The target is an ESAT-6-like protein from Microbacterium: MSERIMVTQAGMDQLIDQLRDAVQHFTQLLETLDQEVSTLRGRWTGEASDAYDRAQREWTAKLTALNELLAEHRHTTVRAQEIFQDARRKNEALWS

Starting nanobody (VHH), numbered sequentially along the chain: EVQLVESGGGLVQAGGSLRLFCAASGFFVDIAAISWLRQAPGKRREWVALITASGNTKYADSVKDRFTISRDNAKNTVSLQMNSLKPEDTAIYFCARLLIVSRPYQEEDYDYWGQGTQVTVSS

Computed backbone of the complex, before any changes:
């Protein structure tokens, strides 16, 4: 029996929701990091503070782009699979 | 396409209450950070309240204990309940998506803005 029978439209919506949950957790980790860094900013040089700001903005922009893709492609099978596979590759050693 | 649309503004007497709504499309509000900001006539835009992706909320000192920010994930909306309104709360209120949650007062850290809704508090 094919394991692909387990993947239905409802099953694909569930995978998209699981990916939303992963983006949520990663966003929460960045929020925690930002809070901790904010308590340290009085001790940083201008260069280190600017470098952190650029990195934070870049990471948040990437998470925001994923959020937009998930909202746009919630029910398309092909697009959901691409998002899921990309998120898995990005997360493999660090999050799962 | 990302859009933020504010509603619920109007004229209210001092001491009254008003609830603003921010309808979002093109992204999920529960994996984003959203602020309300306001601009009074002749003044700089100022931050009012923030709700983060994790659901944490923060408020400017001037509105703390009078305003409550919340979101409805099913409707993909963020709202601002404003109680005990004062004439100095008179402003155009904007909702906006924030990129760096520790600096809600930095306008350059917002990438999308609504058009704003007018709140007028008469004495």

All structures and binding outcomes described here were computed, not measured.

The first variant made the edit I31T in the nanobody's CDR1, where isoleucine rested against target V23, Q24 and N67. It was predicted to bind more weakly, so the starting design remained the incumbent, the best so far. Threonine still touched V23 and Q24 and hydrogen-bonded to N67, but probably offered this patch too little nonpolar surface.

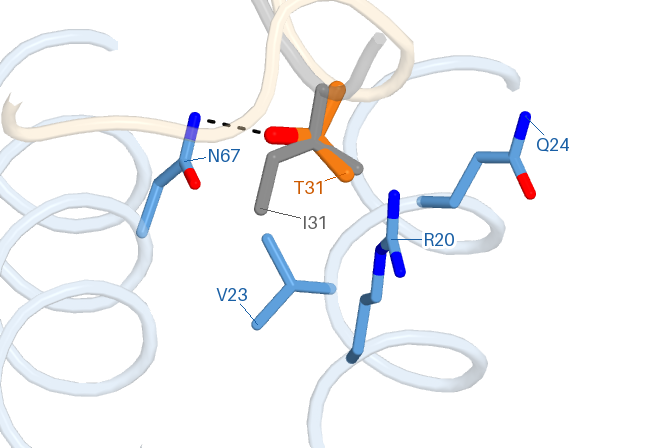
I31T beside target V23, Q24 and N67, with the old side chain gray, the new one orange and target residues blue. Here and below, any dashes link polar atoms that lie close in one sampled model; some don't hold up in repeat predictions, and the text doesn't count them.

E108D shortened a CDR3 glutamate that had no lasting contact with the target. Predicted binding was about the same, and the edit was dropped. Aspartate kept the charge and likewise found no partner.

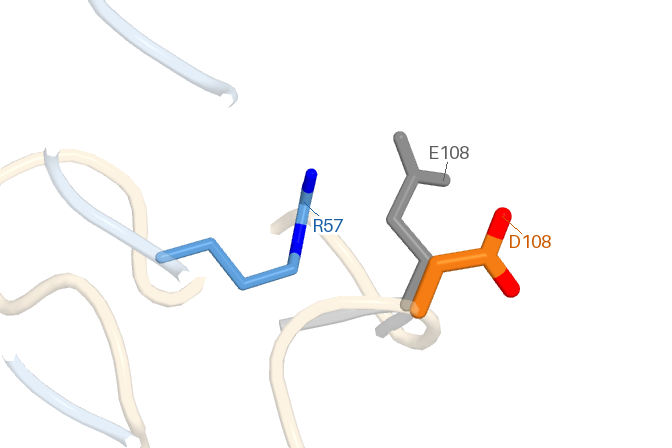
E108D, shown with target R57.

D30S/R97S/I100Y changed three binder residues: D30 in CDR1, salt-bridged to target R20; R97 in CDR3, salt-bridged to target E68; and I100, which lay against target Q56 and R57. This variant was predicted to bind far more weakly and was discarded. It could not be placed reliably on the target. Losing two charge pairs is a plausible cause, though the bulky tyrosine may also have contributed.

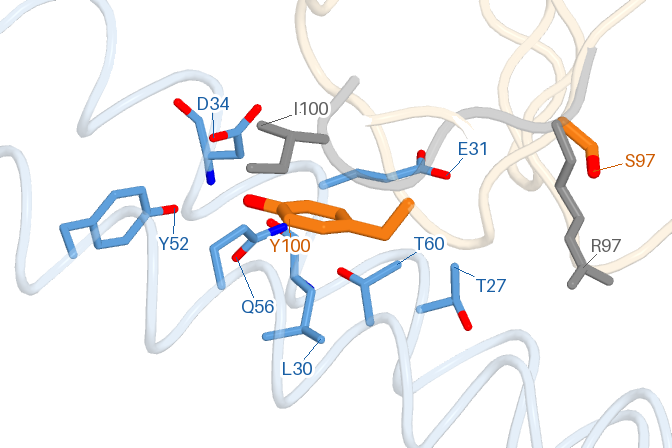
I100Y and R97S laid onto the earlier design's pose, with target E31, D34, Y52, Q56 and T60.

I31L rearranged the nonpolar side chain facing target V23, Q24 and N67. The result was predicted to bind more tightly and became the incumbent. Leucine touched all three and also reached target R20. It branches farther from the backbone than isoleucine, which may have let it fit the patch better.

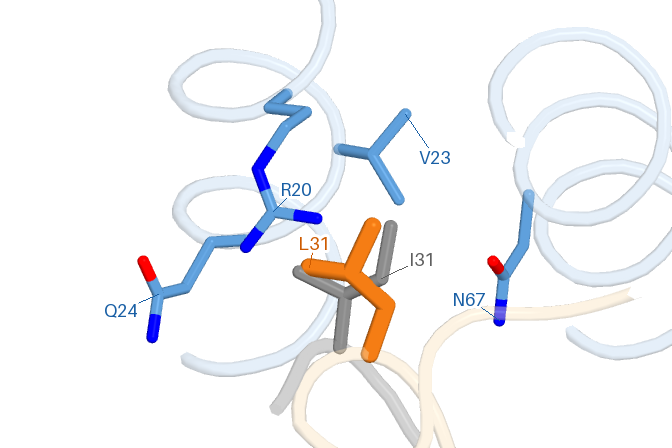
I31L among target R20, V23, Q24 and N67.

L31W put a large aromatic ring where leucine met target R20, V23, Q24 and N67. Binding was predicted to be much weaker, so leucine stayed. Tryptophan reached target L19, L66 and L70 but left Q24, while binder V101 lost contact with target L30 and E31. The extra bulk probably disturbed how the other loops sat.

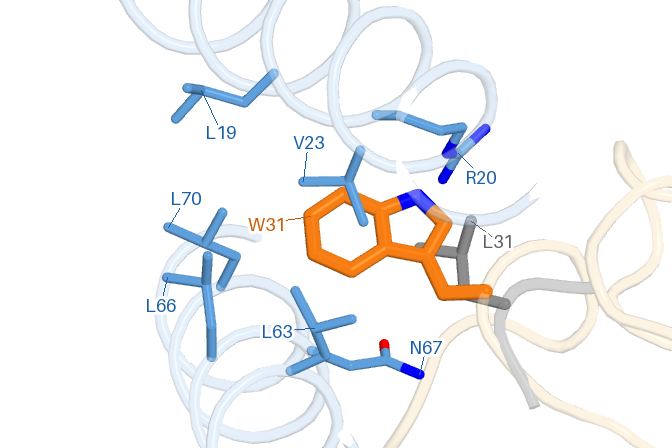
L31W with target L19, R20, V23, L66, N67 and L70.

In CDR3, V101T replaced a valine that leaned on target L30 and E31 and made a backbone hydrogen bond to Q56. The prediction hardly moved, and valine was retained. Threonine hydrogen-bonded to target D34 instead, apparently an even trade.

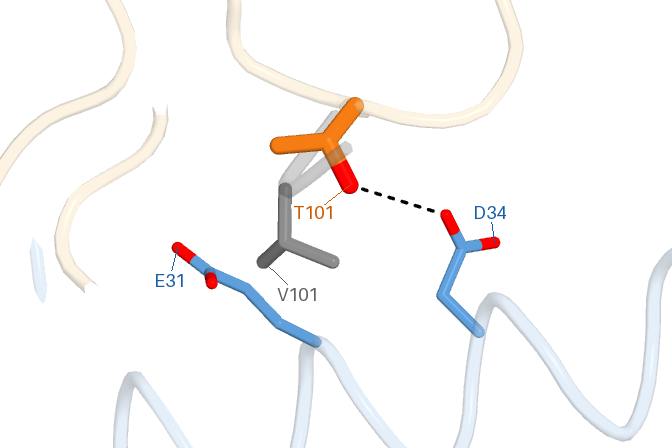
V101T near target E31 and D34, with the old binder laid onto the new pose.

S54K lengthened a CDR2 serine that hydrogen-bonded to target E31 through both side chain and backbone. The variant was predicted to bind about as tightly as the incumbent and was set aside. Lysine kept the backbone bond, lay along target Q28 and E31 and hydrogen-bonded to T32. It formed no salt bridge with E31, perhaps explaining why the charge added nothing.

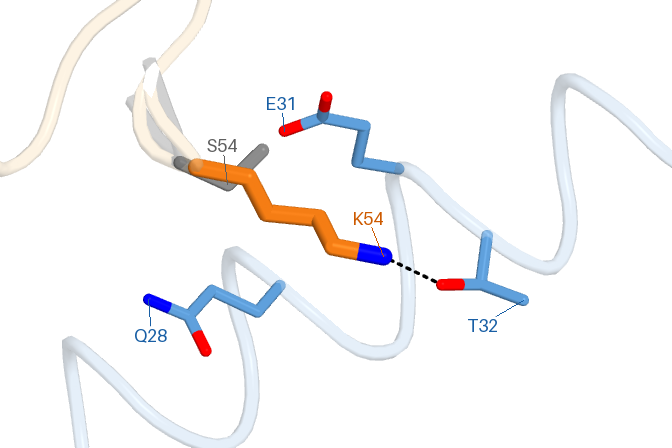
S54K alongside target Q28, E31 and T32.

Next door, A53G removed the methyl group from an alanine that touched target T27 and bonded to E31 through its backbone. Predicted binding was essentially unchanged, and alanine stayed. Glycine gave up T27 but gained a backbone hydrogen bond to target Q24, which may have compensated.

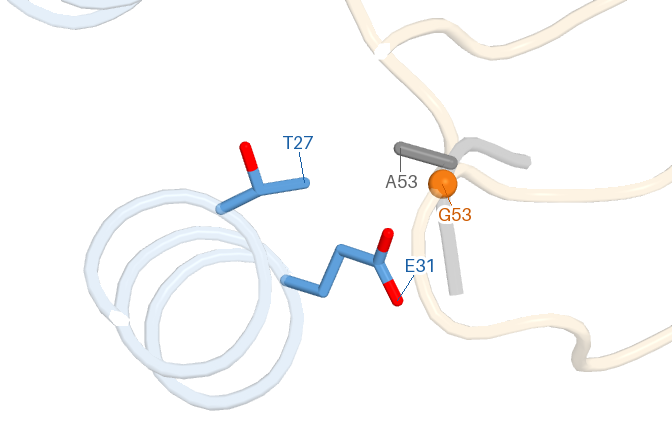
A53G with target T27 and E31.

T52M/I100R/Q106D spanned CDR2 and CDR3. Binder T52 had hydrogen-bonded to target E31, I100 had rested on target Q56 and R57, and Q106 had no stable partner. Predicted to bind more tightly, this variant became the incumbent with all three edits. Methionine lay across target E31 and Q35, and binder K58 gained a hydrogen bond to Q35. Arginine kept the Q56 contact and formed a salt bridge with target D53, despite sitting near the positive R57. Binder D106 made no lasting contact. The added packing and charge pair are the likeliest contributors, but no edit was tested alone.

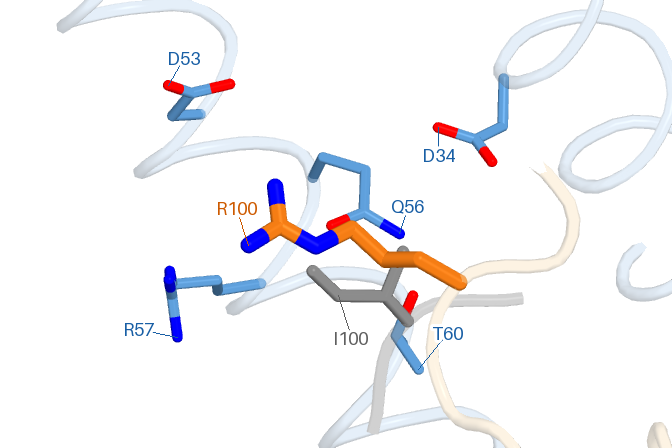
I100R among target D34, D53, Q56, R57 and T60.

R103S removed a CDR3 arginine that paired with target D53 but also lay near target R41 and R57. There was no appreciable change in predicted binding, so arginine remained. Serine made no steady contact, suggesting that the lost attraction and the relieved repulsion roughly cancelled.

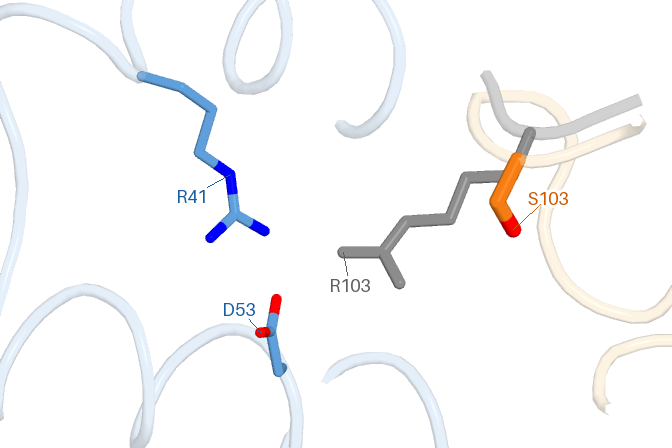
R103S with target R41 and D53.

S54H revisited the CDR2 serine, which now touched target Q28 as well as bonding to E31. The variant came out level with the incumbent in predicted binding and was not kept. Histidine preserved those contacts and added packing against E31, while binder K58 lost its bond to target Q35. Position 54 seemed to have room for quite different polar side chains.

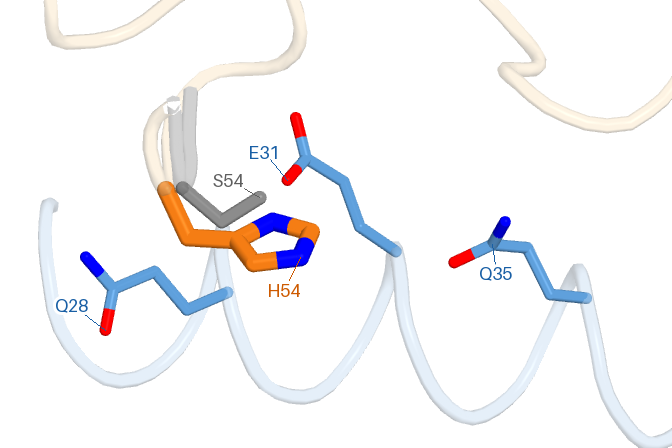
S54H beside target Q28, E31 and Q35.

D109Y replaced a CDR3 aspartate that had paired with target R57 in the starting design but had no lasting contact in the incumbent. This variant was predicted to bind more tightly and took over. Tyrosine had no steady partner either, so its own contacts do not explain the gain. The effect may have been indirect: binder R100 added a salt bridge to target D34, and both it and binder R103 were no longer close to target R57, although R103 lost its pairing with D53.

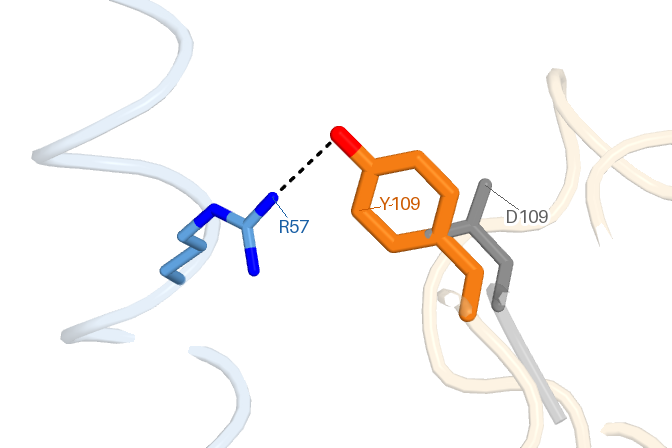
D109Y, shown with target R57.

F28Y/L31K/S102R altered CDR1 and CDR3. Binder F28 had lain against target L70, A71 and R74, L31 against target R20, Q24 and N67, and S102 had hydrogen-bonded to target D34. The combination was predicted to bind far more weakly and was rejected. Tyrosine kept the ring's contacts, lysine hydrogen-bonded to Q24, and arginine paired with target D34 and D53 while approaching R41. Binder D30 lost its salt bridge to target R20. Placing positive charges beside two target arginines may have outweighed the new bonds, but the edits cannot be separated.

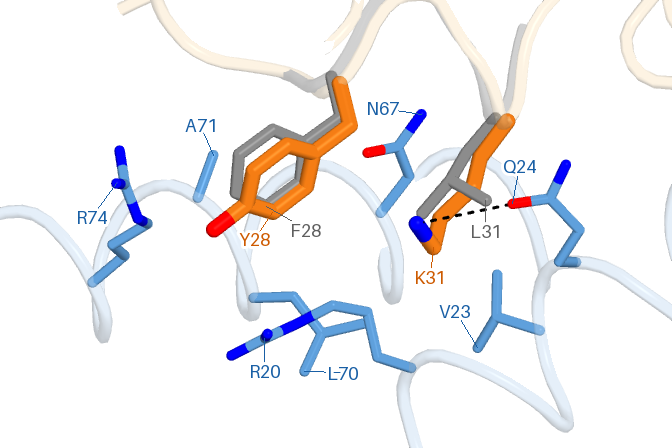
L31K and F28Y with target R20, V23, Q24, N67, L70, A71 and R74.

S102G stripped the side chain from the serine that held target D34 through both side chain and backbone. Predicted binding held steady, and the incumbent stood. Glycine kept the backbone bond and binder L99 gained one to target Q56, so the hydroxyl appeared dispensable.

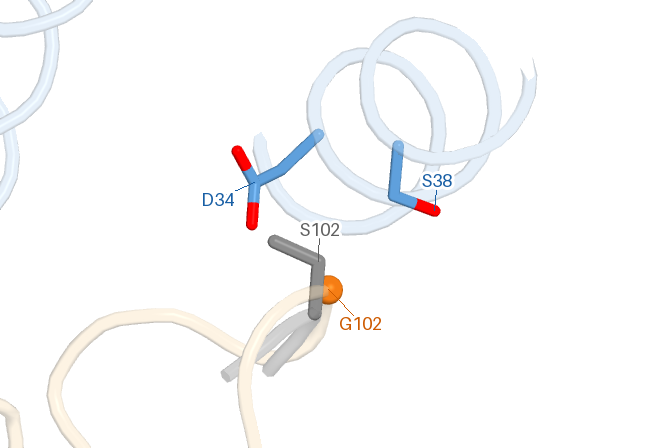
S102G near target D34 and S38.

L31I/M52T/R100I restored three starting residues. In the incumbent, L31 touched target R20, Q24 and N67, M52 covered target E31 and Q35, and R100 paired with target D34 and D53. Much weaker binding was predicted, and the reversions were dropped. The nanobody shifted on the target: I31 now met target E68, T52 only grazed target E31, and I100 lay on target Q56 and T60 without salt bridges. Together, the three replaced residues probably helped hold the pose.

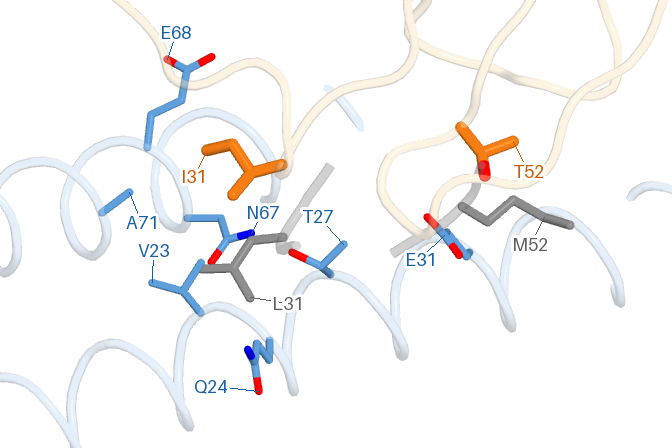
L31I and M52T with target V23, Q24, E31, N67 and E68.

K58D reversed the charge of a CDR2 lysine that hydrogen-bonded to target Q35. The variant was predicted to bind about as tightly as before, and lysine was retained. Aspartate made no stable contact, which suggests that the bond was worth little.

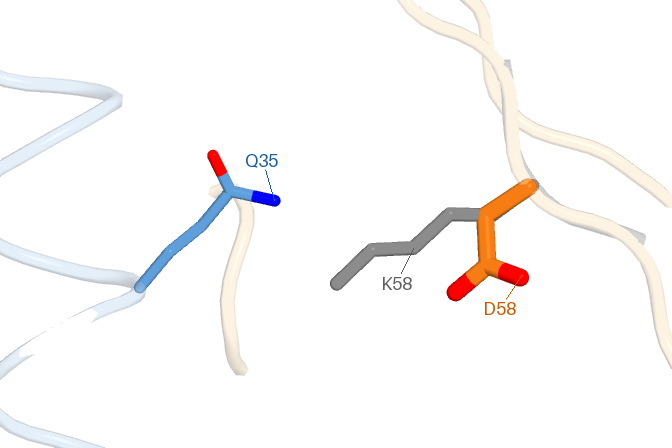
K58D, shown with target Q35.

The best design overall carried I31L/T52M/I100R/Q106D/D109Y. It had a confidently modelled interface and was predicted to bind far more tightly than the starting nanobody.

Final sequence: EVQLVESGGGLVQAGGSLRLFCAASGFFVDLAAISWLRQAPGKRREWVALIMASGNTKYADSVKDRFTISRDNAKNTVSLQMNSLKPEDTAIYFCARLLRVSRPYDEEYYDYWGQGTQVTVSS

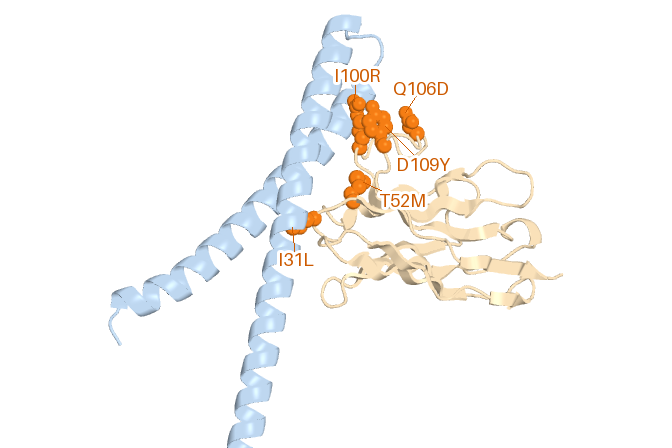
The whole final complex, with the target pale blue, the binder pale orange and the side chains that differ from the start as orange spheres.

On this helical target, the predictions favor a medium-sized nonpolar side chain at binder position 31, facing target R20, Q24 and N67. Leucine did best, ahead of isoleucine, while threonine and especially tryptophan did poorly. Around it, the best design kept F28 against target L70, A71 and R74, along with salt bridges from binder D30 to target R20 and from binder R97 to target E68. These three binder residues were only changed in groups, so their individual worth is uncertain.

Along the target's acidic stretch, the predictions favor binder M52 over target E31 and Q35 together with binder R100 between target D34 and D53, supported by backbone hydrogen bonds from CDR2 and CDR3. They also favor tyrosine over aspartate at binder position 109, apparently for indirect reasons. Binder positions 53, 54, 58, 101, 102, 103 and 108 tolerated the single edits tried, without gain. The things to avoid appear to be great bulk or polarity at position 31 and, more tentatively, removing the D30 and R97 salt bridges together or adding positive charge beside target R20 and R41.